The target is a DUF6438 domain-containing protein.

Target sequence: MKHIVLVLIAIALTSCSSSKNIKEDALLYFGKTQCLGKCPVFDMYLFEDGKVLYEGFKNVTLLGKHESKITTEEIKDIKQRLEKIDFSAKEKLTRDIPNTVLKFKGKKLIAQNNEEIKDLLILLEKIKL

Starting minibinder: GPSPEERARRRRESIRRLRALLRRYRDDPDARDIILAFLDGGASVEDIEIILRRNPGRFAPAQ

All structures and outcomes here are computed, so they are plausible predictions that no measurement has confirmed.

## Step 1: Ala37

What does valine in place of Ala37 do in the binder's helix 2?

Result: Predicted affinity falls sharply. Ala37 rests against target Leu93, and their backbones share a hydrogen bond. Valine yields no reliable complex, perhaps because its branched side chain prevents that close approach.

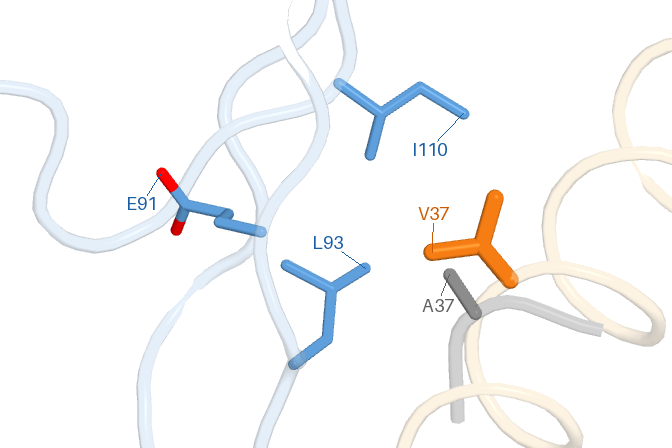
Valine (orange) replaces Ala37 (gray), with target Glu91, Leu93 and Ile110 in blue. Here and below, any dashes link polar atoms that lie close in one sampled model; the text follows the consensus of the predictions, so the two can differ.

## Step 2: Ala37 and Asp47

What about aspartate in place of binder Ala37, with glutamine in place of Asp47 in helix 3?

Result: Predicted binding is much weaker, with no dependable placement. Aspartate may crowd target Leu93, while neutral glutamine cannot keep Asp47's salt bridge to target Arg95. Either could be responsible.

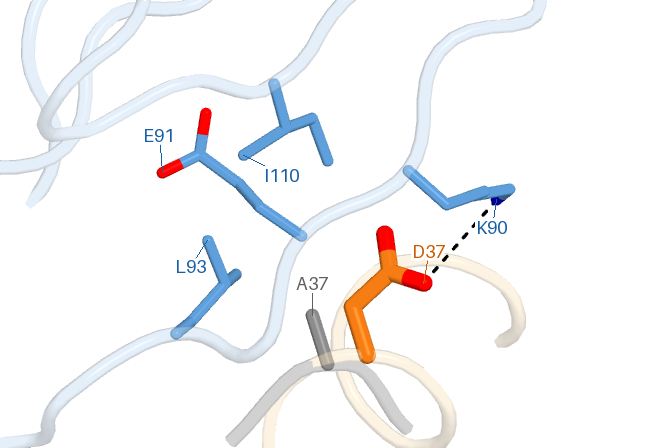
Aspartate replaces Ala37, shown with target Glu91, Leu93 and Ile110.

## Step 3: Pro29 and Pro56

How does the binder fare with asparagine in place of Pro29 (helix 2) and isoleucine in place of Pro56 (loop)?

Result: Predicted binding is improved, and both swaps enter the current lead. Pro29 only grazes target Lys108, whereas Asn29 hydrogen-bonds to it through its own backbone. Pro56 brushes target Phe57, and Ile56 makes no consistent contact. Removing prolines may free the backbone, but neither swap is tested alone.

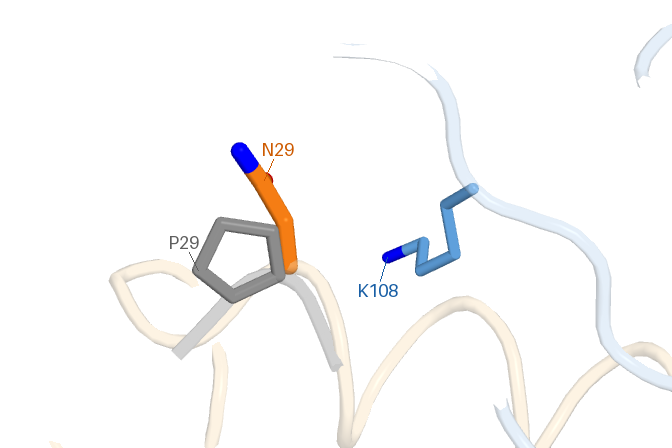
Asparagine replaces Pro29, shown with target Lys108.

## Step 4: Asp33 and Ile51

What follows from serine in place of binder Asp33 (helix 2) and glutamate in place of Ile51 (helix 3)?

Result: Predicted affinity is far lower, and no convincing complex emerges. Serine gives up a salt bridge to target Lys108, and glutamate puts charge where nonpolar Ile51 meets target Cys35 and Leu36. Both could hurt.

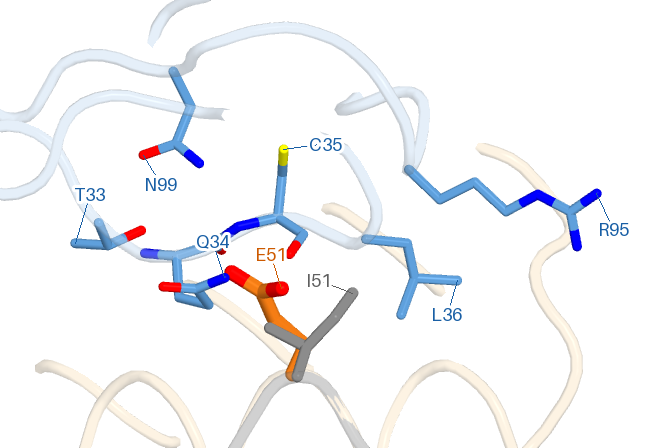
Glutamate replaces Ile51, overlaid on the earlier pose with target Gln34, Cys35 and Leu36.

## Step 5: Arg58

What happens with glutamine in place of Arg58 in the binder's loop?

Result: Predicted affinity rises, and Gln58 joins the current lead. Arginine forms a salt bridge with target Asp43, hydrogen-bonds to the Lys32 backbone and touches Val41 and Phe57. Glutamine hydrogen-bonds to target Asp43 and the backbones of Lys32 and Phe42, while touching Thr33 and Phe57. Its shorter side chain both donates and accepts hydrogen bonds, which probably suits these backbone groups. Elsewhere, binder Ile34 gains contact with target Ile110, and binder Asn55 loses a hydrogen bond to target Gln34.

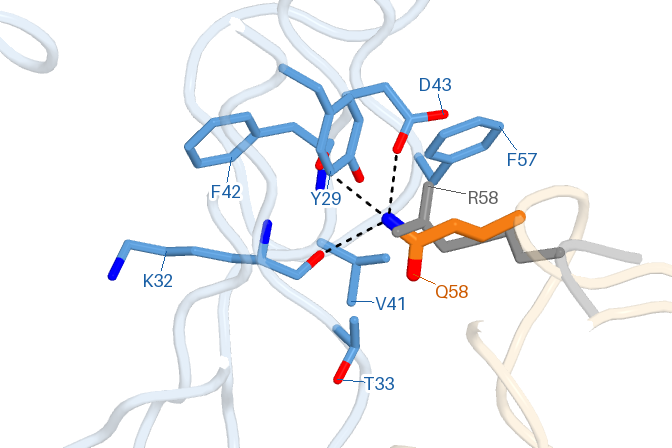
Glutamine replaces Arg58, shown with target Lys32, Phe42, Asp43 and Phe57.

## Step 6: Gly41 and Phe59

What if the binder has lysine in place of Gly41 (helix 2) and methionine in place of Phe59 (loop)?

Result: Predicted binding is greatly reduced, and the binder's placement becomes uncertain. Gly41 skims target Lys92 and Leu93, where lysine might bring crowding or repulsion. Flexible methionine may also substitute poorly for the ring lying against target Thr33.

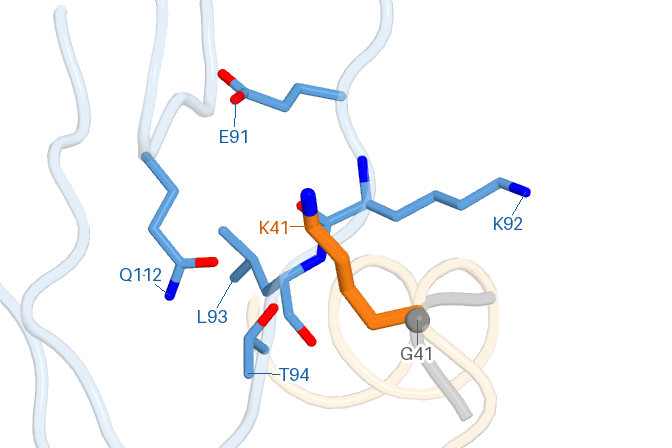
Lysine replaces Gly41, overlaid on the earlier pose with target Lys92 and Leu93.

## Step 7: Ala37 and Phe38

How do lysine in place of Ala37 and tyrosine in place of Phe38 work in the binder's helix 2?

Result: Predicted affinity falls steeply, leaving no trustworthy structure. Lysine may be too large beside target Leu93. Phe38 lies along target Leu93, Thr94 and Arg95, where an added hydroxyl might not fit, though its effect is not isolated.

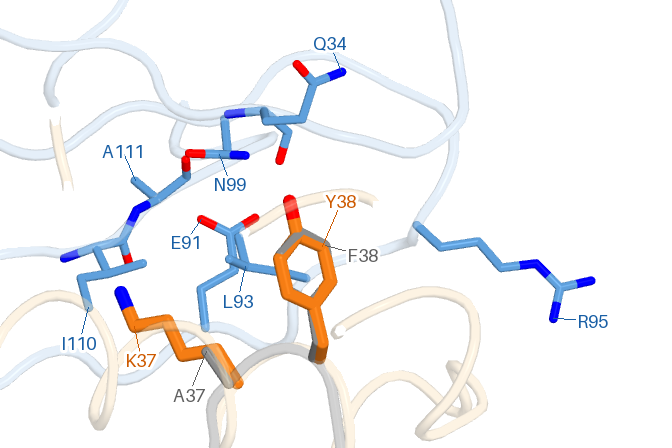
Lysine and tyrosine replace Ala37 and Phe38, overlaid on the earlier pose with target Leu93 and Arg95.

## Step 8: Asn29 and Asp33

What comes of alanine in place of both Asn29 and Asp33 in the binder?

Result: Predicted binding is far weaker, without a reliable bound arrangement. Asn29 has only marginal contact with target Lys108 in the current lead, so losing Asp33's salt bridge to that lysine seems the likelier cause.

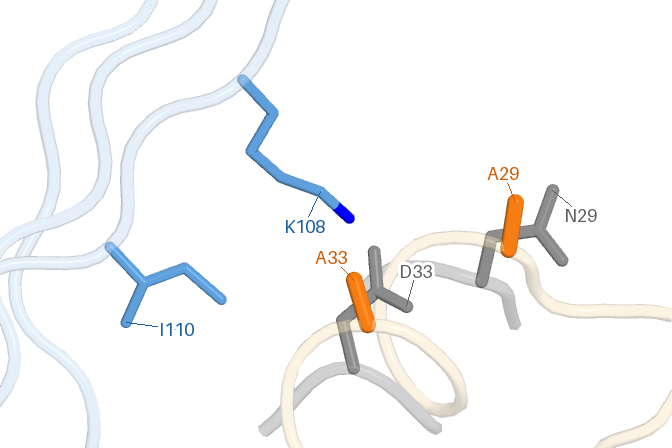
Alanines replace Asn29 and Asp33, shown with target Lys108 and Ile110.

## Step 9: Gln58

What does leucine in place of binder Gln58 do?

Result: Predicted affinity is much lower, and the binder cannot be placed with confidence. Leucine is similar in size, but its side chain cannot hydrogen-bond to target Lys32, Phe42 or Asp43, suggesting that filling the space is not enough.

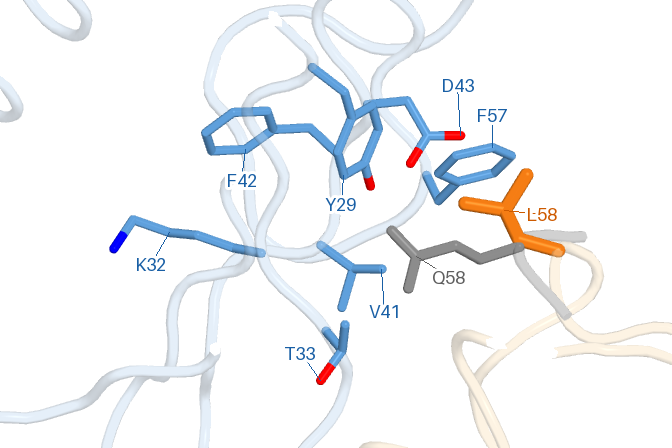
Leucine replaces Gln58, overlaid on the earlier pose with target Lys32, Phe42 and Asp43.

## Step 10: Asn29

And leucine in place of binder Asn29?

Result: Predicted binding is essentially unchanged, so the current lead keeps asparagine. Both residues merely brush target Lys108, which suggests this side chain contributes little.

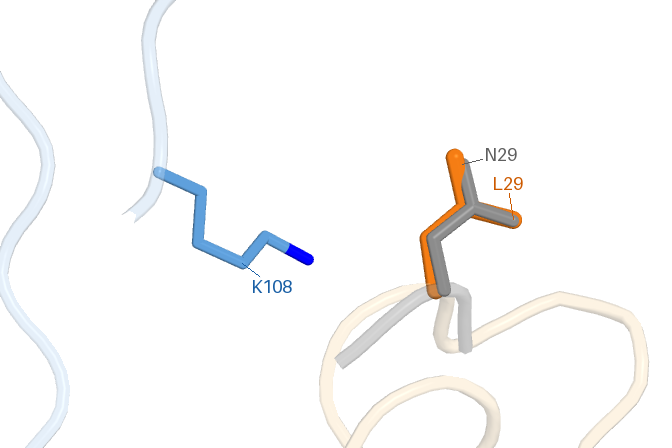
Leucine replaces Asn29, shown with target Lys108.

## Step 11: Asp33 and Arg54

How does the binder respond to valine in place of Asp33 and tyrosine in place of Arg54 (helix 3)?

Result: Predicted binding is strongly reduced, with no credible complex. Arg54 touches target Gln34 and hydrogen-bonds to the Leu36 backbone, contacts tyrosine may disturb. Valine removes the salt bridge to target Lys108, a loss shared with steps 4 and 8.

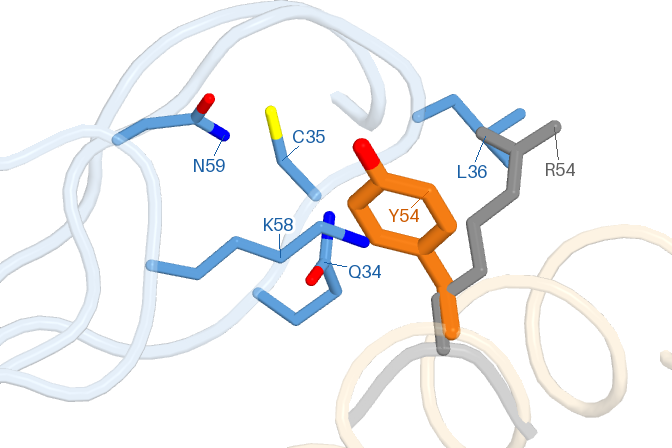
Tyrosine replaces Arg54, overlaid on the earlier pose with target Gln34, Leu36 and Lys58.

## Step 12: Asp30

What is the effect of glutamine in place of Asp30 in the binder's helix 2?

Result: Predicted affinity falls a long way, and no placement is convincing. Asp30 forms salt bridges with target Lys103 and Lys108. Neutral glutamine can form neither, so negative charge probably matters here.

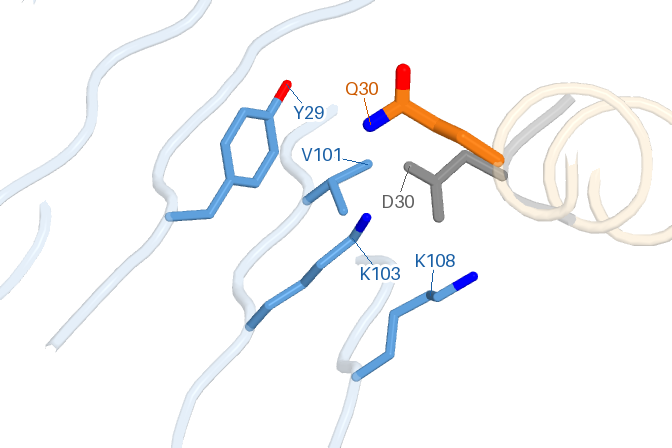
Glutamine replaces Asp30, overlaid on the earlier pose with target Lys103 and Lys108.

## Step 13: Arg54

What about aspartate in place of binder Arg54?

Result: Predicted binding is stronger, and the current lead takes on Asp54. Contact with target Gln34 remains, while arginine's hydrogen bond to target Leu36 gives way to one from Asp54's backbone to target Lys58. Negative charge may suit that lysine's surroundings, although no salt bridge appears. Binder Asp33 also gains packing against target Lys108, while binder Ile34 loses contact with target Thr33.

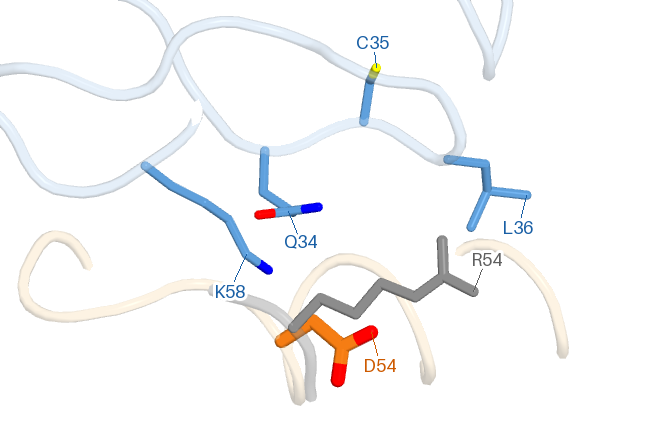
Aspartate replaces Arg54, shown with target Gln34, Leu36 and Lys58.

## Step 14: Asp30 and Ile56

What if the binder carries glycine in place of Asp30 and phenylalanine in place of Ile56?

Result: Predicted affinity is far lower, with no dependable complex. Glycine forfeits the salt bridges to target Lys103 and Lys108 and may loosen the helix. Ile56 now rests against target Phe57, but the effect of a ring there cannot be separated out.

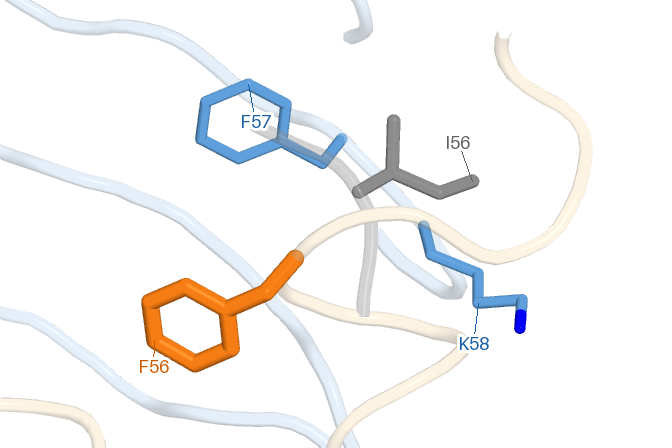
Phenylalanine replaces Ile56, overlaid on the earlier pose with target Phe57 and Lys58.

## Step 15: Phe59

How does isoleucine in place of binder Phe59 fare?

Result: Predicted binding is much weaker. Both side chains touch target Thr33, so that contact alone does not explain it. However, binder Asp54 loses contact with target Gln34, and binder Gln58 loses its hydrogen bond to target Lys32 and its contact with Thr33. The ring may hold its neighbours in position.

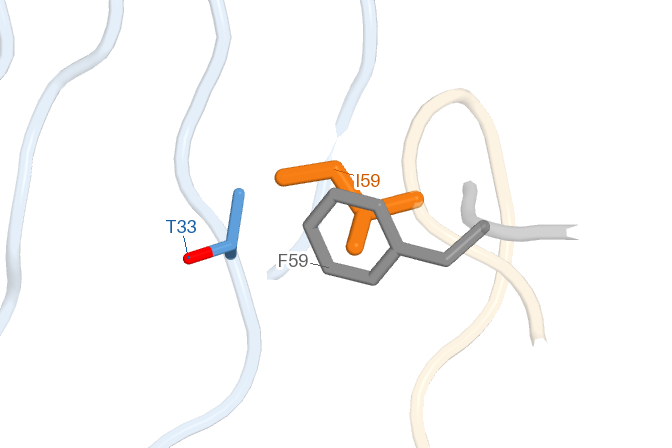
Isoleucine replaces Phe59, shown with target Thr33.

## Step 16: Gly41 and Asp47

What happens with isoleucine in place of Gly41 and proline in place of Asp47 in the binder?

Result: Predicted binding is sharply reduced, and the bound structure is uncertain. Isoleucine may crowd target Lys92 through Thr94, which glycine only skims. Asp47 touches target Leu36 and pairs with Arg95; proline removes that charge and may distort helix 3.

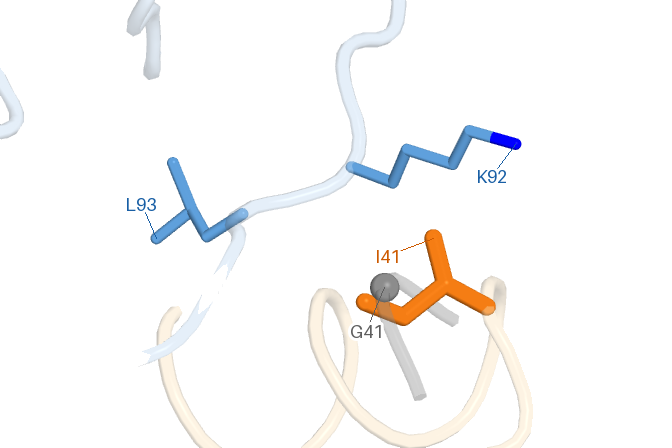
Isoleucine replaces Gly41, overlaid on the earlier pose with target Lys92 and Leu93.

## What this target wants

The best design comes from step 13 and carries Asn29, Asp54, Ile56 and Gln58. Its predicted affinity is far higher than the starting design's, and its interface is modelled with confidence.

Final sequence: GPSPEERARRRRESIRRLRALLRRYRDDNDARDIILAFLDGGASVEDIEIILRDNIGQFAPAQ

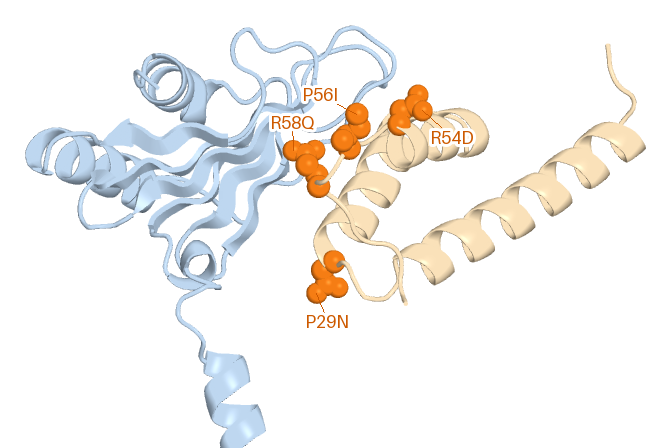
The final complex shows the target in pale blue, the binder in pale orange and the changed side chains as orange spheres.

The predictions favor acidic binder residues facing the target's positive charges: Asp30 at Lys103 and Lys108, Asp33 at Lys108, Asp47 at Arg95 and Asp54 near Lys58. Single swaps support positions 30 and 54, while the evidence for 33 and 47 comes from paired swaps.

They also favor a small alanine at binder position 37, against target Leu93, a hydrogen-bonding glutamine at 58 and an aromatic ring at 59. Binder Ile34, Phe38, Ile50, Ile51 and Ile56 supply nonpolar packing, though none is tested alone, and position 29 accepts asparagine or leucine.

The predictions argue against enlarging binder Ala37, neutralizing the salt-bridging aspartates, or putting branched nonpolar side chains at 58 or 59. Bulk at 41 and charge at 51 also look risky, with less certainty.